# Side-chain changes in a nanobody designed against FlaF

The target is the flagellar biosynthesis regulator FlaF from Pseudomonadota.

Target sequence: MEKETLTGRDLEASVLLKAAQKLFEARHRLASEKDVSALDEALRYNQRIWTLFQSELGEPTNPLPQPIKENLLALIGFIDRRTFALMSDPSPARIDVLIEINRNIASGLQARSGPVLAQETSG

Starting nanobody, numbered sequentially along the chain: QVQLQESGGGLVQAGGSLRLSCAGSGRSLGDLSLAWFRQAPGKEREFVSSILRGSSVTVYRDSVKGRFTIARDNAANAVYLQMNSLKPEDTAVYYCAALDYSVMRVYWGQGTQVTVSS

A model of the two together, with the target as the first chain:
């Protein structure tokens, strides 16, 4: 009976989509008003989610195939690199990449078969 | 607050190696994402490599893959950049950085000069 708030694939997808929405709103305020105040909150929310996923991937009992785990960990590393870049030099284009990642992963979770494919990015 | 101090830079011939060190103080680096950046004269600062918080996952700029290796040493509270097969285009000031998500700040070291002579 002791369930965390991030349980099940639907819950994981919903928090990723919420993070994408927060990033989208932050992108809009940056682009139209040069206002960075929403970006810090959006990045913090996004990183909290991906840190939880990183912890889940590290659990010995995680049933995902090892190649999938490795691809997801590489994606988390890319997200981290992009977050470094955004905190130093905010840019709508860099925000767009994070939005796309979250939406693609959420879509895979909702599909149920092969929910996560590593997104190879040319960077 | 975290303070970062780089060391290990210097002059080296092309093809040579250097190992940069970045020591952290004020707080453990083990829970932070850590990165190396570099800046050549007249150019923008560019990403070199990073290691993800709480893991061994690493990311590299394409031009340094296979030549540079980032490593975390939690016992020494440090991060290293082993640079092999150095080229003149690697000449830059190298900066250590730590990303602190609790306050959404990037902390920077002072930088260490790497000069690769042909």
């Amino acid at each position: 009976m002791e369930k965390e708030t991030l349980t099940g694939r639907d819950l994981e997808a919903s928090v990723l989509l919420k993070a994408a929405q927060k990033l989208f709103e932050a992108r809009h305020r940056l682009a139209s008003e040069k206002d960075v105040s929403a970006l810090d909150e959006a990045l913090r929310y996004n990183q909290r989610i991906w840190t939880l996923f990183q912890s889940e991937l590290g659990e010995p009992t995680n049933p995902l195939p090892q190649p999938i785990k490795e691809n997801l960990l590489a994606l988390i590393g890319f997200i981290d690199r992009r977050t470094f870049a955004l905190m130093s030099d905010p840019s709508p284009a860099r925000i767009d990449v994070l939005i796309e990642i979250n939406r693609n992963i959420a879509s895979g979770l909702q599909a149920r078969s092969g929910p996560v494919l590593a997104q190879e990015t040319s960077g | 607050q975290v303070q970062l101090q780089e060391s290990g830079g210097g002059l080296v011939q092309a093809g040579g190696s250097l190992r940069l060190s970045c020591a952290g103080s004020g707080r453990s680096l083990g829970d932070l994402s850590l990165a190396w950046f570099r800046q050549a004269p007249g150019k923008e600062r560019e990403f070199v490599s990073s290691i993800l918080r709480g893991s061994s996952v690493t990311v590299y700029r394409d031009s340094v893959k296979g030549r540079f290796t980032i490593a975390r040493d939690n016992a020494a509270n440090a991060v290293y950049l082993q640079m092999n097969s150095l080229k003149p285009e690697d000449t830059a000031v190298y900066y250590c950085a730590a990303l602190d998500y609790s306050v959404m700040r990037v902390y920077w070291g002072q930088g260490t000069q790497v000069t690769v002579s042909s």

All structures, and all judgments of whether binding rises, falls or holds, are computed rather than measured.

## Y101D

Following Y101D, the complex is predicted to be less stable. In CDR3, Tyr101 lies against target Gln47 and Thr83 and hydrogen-bonds to target Asp80. The variant has no reliable placement. Aspartate probably suffers both from lacking the ring and from bringing negative charge near Asp80. The starting sequence remains the working design.

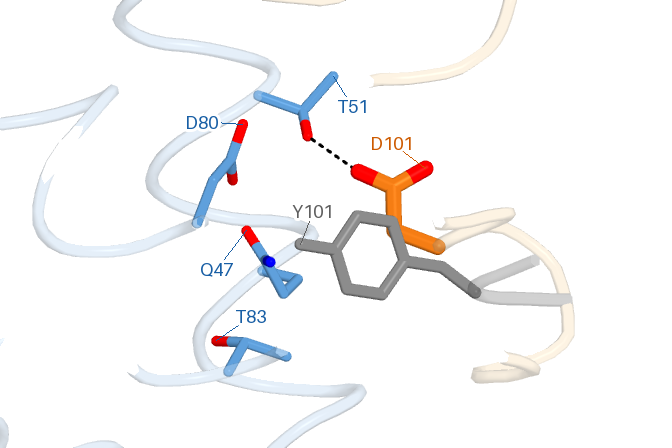
Y101D with target Gln47, Thr51, Asp80 and Thr83, showing the old side chain in gray, the new one in orange and target residues in blue. These views use one predicted model apiece and draw its polar contacts as dashes; the text follows the consensus of the predictions, so the two can differ.

## S55H and V59H

The paired CDR2 changes S55H and V59H appear in the model to impair binding. Ser55 only grazes target Gln54, while Val59 rests on target Gly77. With both histidines, the binding geometry is uncertain. A ring may crowd the helix at Gly77, but neither change can be blamed individually, and both are dropped.

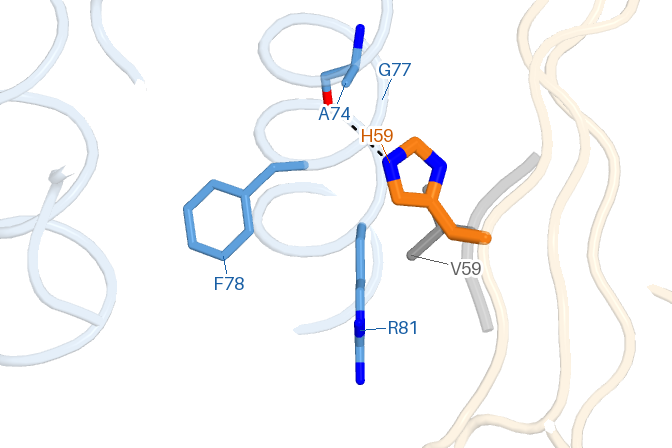
V59H with target Ala74, Gly77, Phe78 and Arg81.

## L99W and R105Q

Versus the working design, the variant with L99W and R105Q is predicted to bind far worse. In CDR3, Leu99 fits against target Thr83, Phe84 and Met87, whereas Arg105 hardly reaches Met87. No dependable arrangement emerges for the variant. Tryptophan could be too large for the leucine's space, although the glutamine may also contribute. Neither is kept.

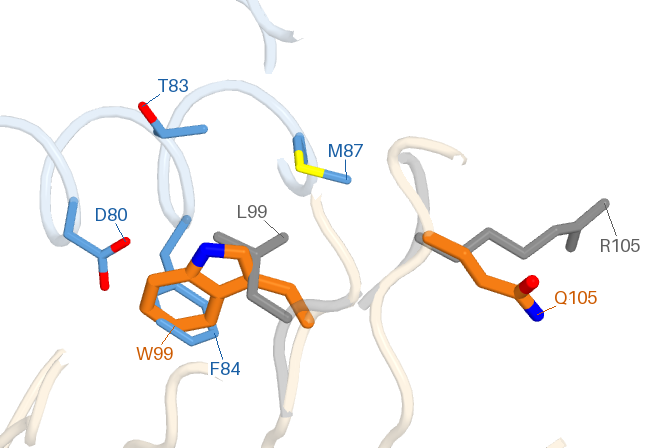
L99W and R105Q, laid onto the earlier design's pose, with target Asp80, Thr83, Phe84 and Met87.

## S55L

S55L registers as a loss for predicted binding. The serine's marginal contact with target Gln54 does little to explain this, and the variant cannot be positioned with confidence. A small polar residue may suit this CDR2 position better than a hydrophobic one. Ser55 stays.

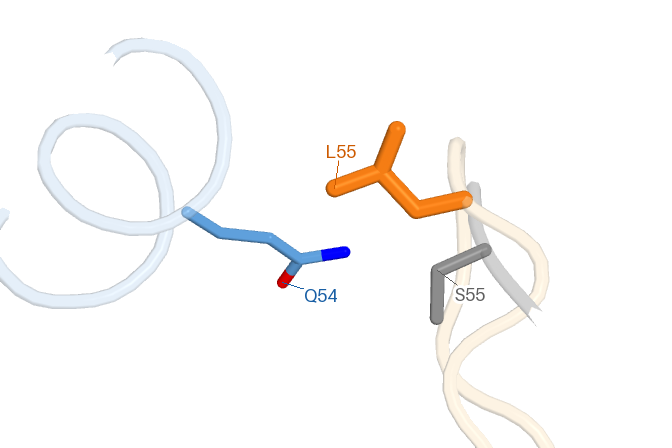
S55L with target Gln54.

## S102E

Under S102E, computed affinity goes up. Both residues at this CDR3 position hydrogen-bond through the backbone to target Arg44, and binder Leu99 loses its contact with target Met87, so the contacts alone do not explain the gain. A plausible reason is that negative charge complements the helix bearing target Arg44 and Arg48. Glu102 enters the working design.

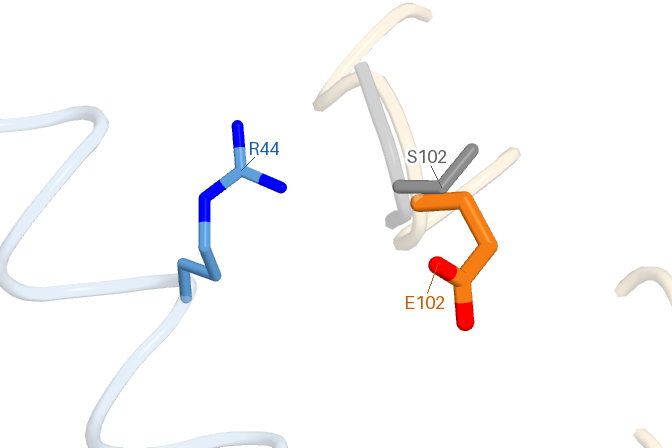
S102E with target Arg44.

## R105Y

Swapped into the working design, R105Y severely impairs predicted binding. Arg105 only brushes target Met87, yet tyrosine leaves the complex without a well-defined geometry. Charge or flexibility here may support the CDR3 conformation, though the contacts do not settle this. The change is discarded.

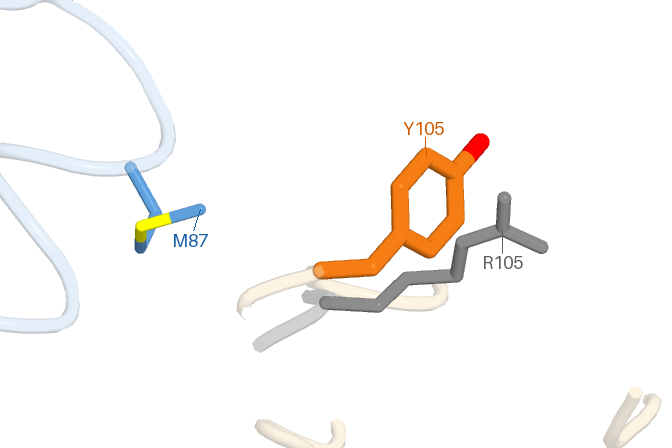
R105Y with target Met87.

## V57I

Following V57I, the modeled complex is about equally stable. Isoleucine preserves this CDR2 position's packing against target Leu73. Nearby, binder Leu52 loses contact with target Gln54 and Ile76, and binder Arg53 loses its backbone hydrogen bond to Gln54. The extra carbon may shift the loop without net benefit, and Val57 is retained.

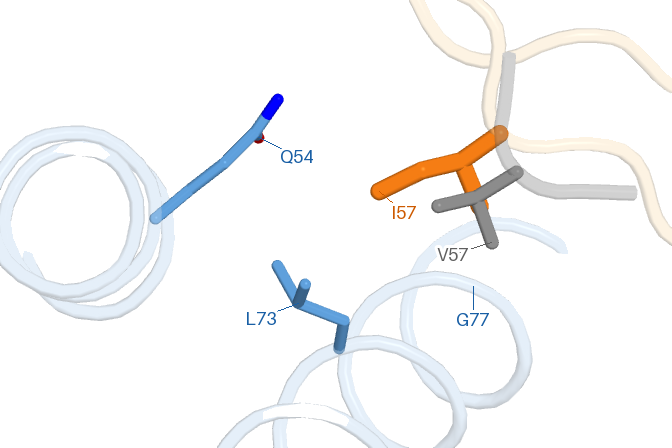
V57I with target Gln54, Leu73 and Gly77.

## V106R

Modeling V106R suggests that it greatly weakens binding. Val106 in CDR3 sits on target Phe84 and Met87, and the arginine variant finds no convincing fit. A long, charged side chain is probably a poor match for this nonpolar patch. The working design is unchanged.

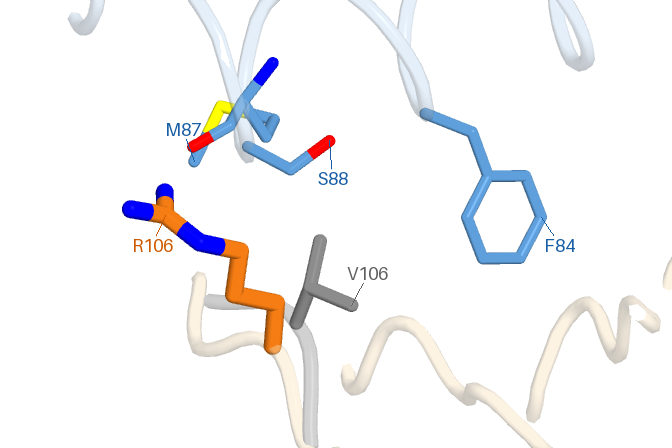
V106R, laid onto the earlier design's pose, with target Phe84, Met87 and Ser88.

## S55F

Compared with the working design, S55F is expected to bind much worse. The serine scarcely meets target Gln54, and the variant's placement is unresolved. Every larger residue tried here accompanies a loss, which suggests limited room or a role for serine in shaping the loop. Ser55 is kept.

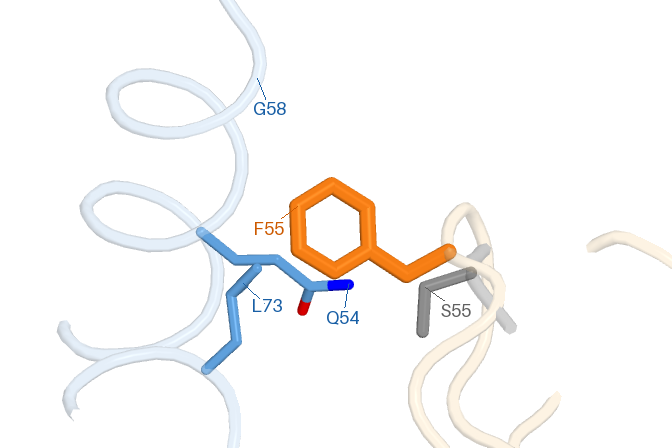
S55F with target Gln54, Gly58 and Leu73.

## L52T

L52T amounts to a predicted loss for binding. Leu52 in CDR2 spans target Gln54, Ile76 and Asp80. Threonine still touches Asp80 and hydrogen-bonds to Gln54, but no longer reaches Ile76, and binder Tyr101 loses its packing on target Thr83. The new bond apparently does not repay the lost nonpolar contact, so leucine remains.

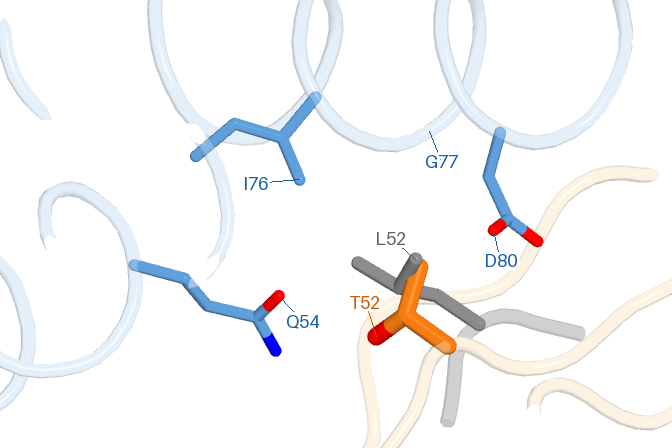
L52T with target Gln54, Ile76, Gly77 and Asp80.

## S33G

With S33G, calculated affinity falls sharply. Ser33 in CDR1 hydrogen-bonds to target Asp80 and lies against target Phe84, and the variant has no trustworthy pose. Glycine removes the hydroxyl and loosens the backbone, and either effect could undermine this central contact. The change is not adopted.

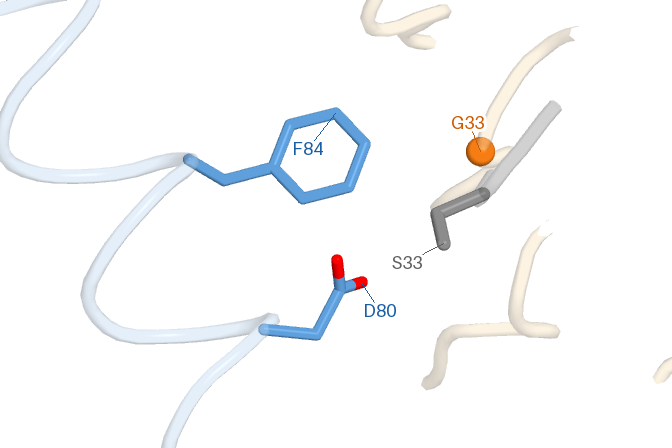
S33G with target Asp80 and Phe84.

## S50N

Introduced into the working design, S50N strongly boosts predicted binding. Ser50 in CDR2 makes no consistent target contact. Asparagine hydrogen-bonds to target Asp80 and the backbone of target Gly77, and packs against target Arg81. Its longer side chain and amide appear to reach polar partners that serine cannot. Asn50 is carried forward.

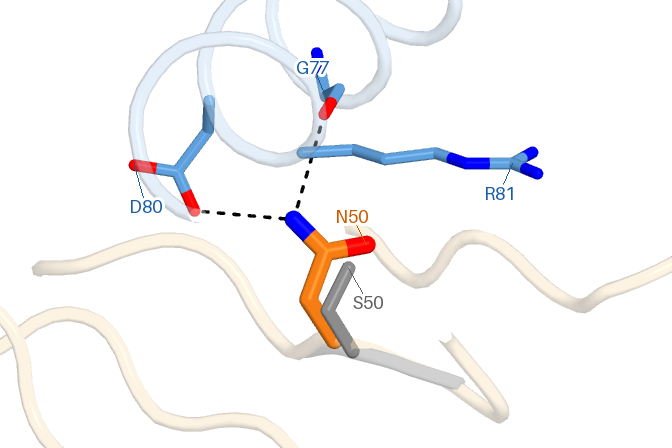
S50N with target Gly77, Asp80 and Arg81.

## A98N

After A98N, the complex is predicted to be far less stable. Ala98 in CDR3 makes only glancing contact with target Phe84, and the variant's position on the target is unclear. The contacts offer little explanation, though a larger polar residue might disturb the base of the loop. Alanine stays.

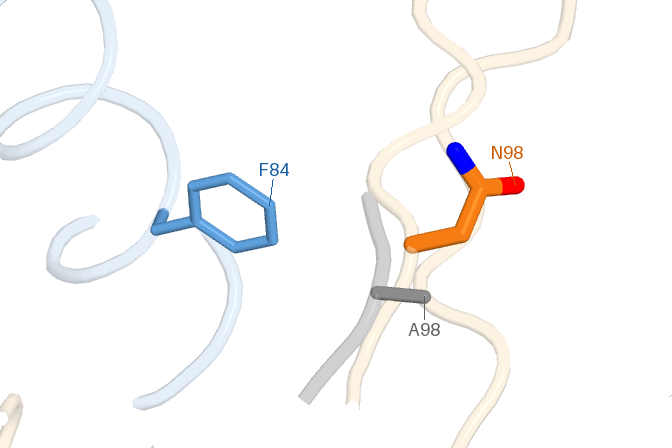
A98N with target Phe84.

## R105K and V106L

Modeled together, R105K and V106L appear to enhance binding. Lysine preserves the positive charge and the faint contact with target Met87. Leucine keeps the valine's contacts with target Phe84 and Met87 and extends to target Ser88, while binder Leu99 regains Met87. Fuller packing is a plausible cause, but the two CDR3 changes are not separated. Both join the working design.

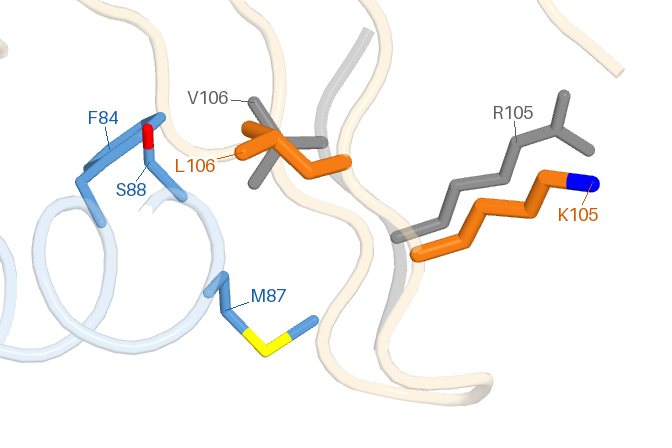
V106L and R105K with target Phe84, Met87 and Ser88.

## N50I

Relative to the working design, N50I is predicted to bind far worse. Asn50 hydrogen-bonds to target Gly77 and Asp80 and rests on target Arg81, whereas the variant yields no credible docking. Isoleucine is similar in size but cannot form those side-chain bonds, suggesting that polarity matters here more than bulk. Asn50 is retained.

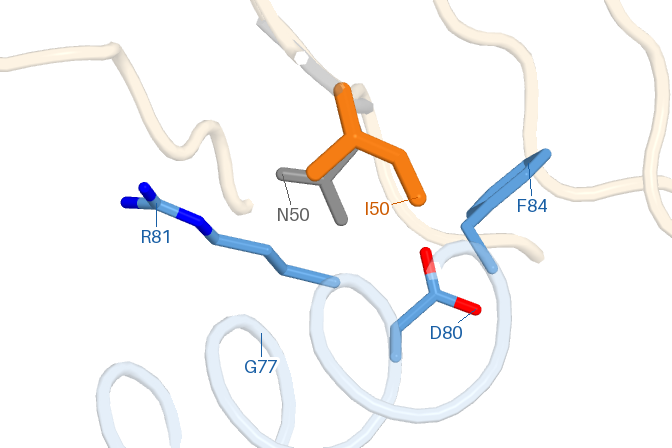
N50I, laid onto the earlier design's pose, with target Gly77, Asp80, Arg81 and Phe84.

## Y101F

Y101F comes out as a large loss for computed binding. In the working design, Tyr101 hydrogen-bonds to target Gln47 and Asp80 and packs against Gln47 and target Thr83. Phenylalanine keeps only the Gln47 packing, and a new contact between binder Leu52 and target Gly77 does not compensate. Together with Y101D, this suggests a need for a hydroxyl held at the ring's reach. Tyrosine stays.

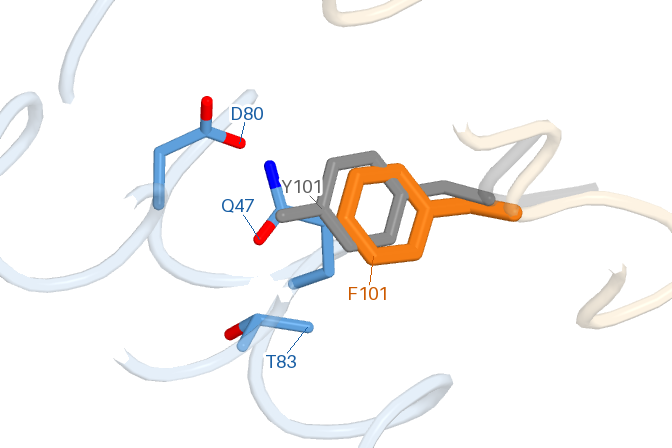
Y101F with target Gln47, Asp80 and Thr83.

## Final design

The best design carries S50N, S102E, R105K and V106L and is predicted to bind far better than the starting nanobody.

Final sequence: QVQLQESGGGLVQAGGSLRLSCAGSGRSLGDLSLAWFRQAPGKEREFVSNILRGSSVTVYRDSVKGRFTIARDNAANAVYLQMNSLKPEDTAVYYCAALDYEVMKLYWGQGTQVTVSS

Its interface is modeled with confidence and includes a salt bridge between binder Glu102 and target Arg48. Framework Glu44 lies near the like-charged target Asp89, a possible repulsion that no variant tests.

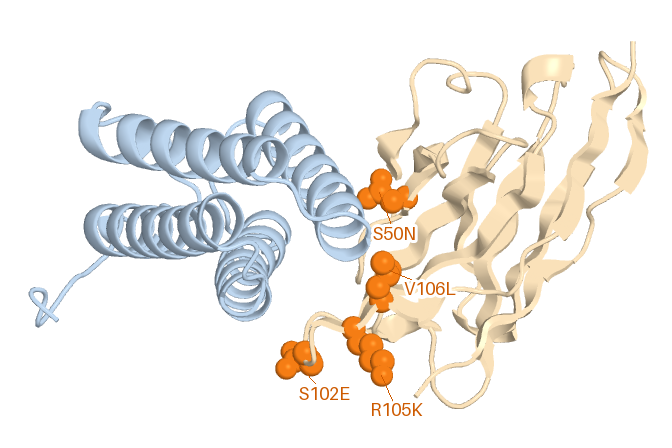
The final complex, with the target in pale blue, the binder in pale orange and side chains that differ from the start as orange spheres.

## What FlaF wants from a binder

The predictions favor hydrogen-bond donors around target Asp80, supplied by binder Ser33, Asn50 and Tyr101. They also favor nonpolar cover for target Phe84, from binder Ala35, Phe37, Ala97, Leu99 and Leu106, with the two leucines and Met104 covering target Met87. At the edges, they favor an acidic residue at binder position 102, near target Arg44 and Arg48, and leucine at 52 against target Ile76. Valine and isoleucine serve similarly at 57.

The predictions disfavor removing the polar groups at binder positions 33, 50 and 101, placing aspartate at 101 or arginine at 106, and enlarging Ser55 or Ala98. Position 105 fares best with arginine or lysine, despite its minimal target contact. The evidence against histidine at 59 and tryptophan at 99 is weaker, because each appears only alongside another change.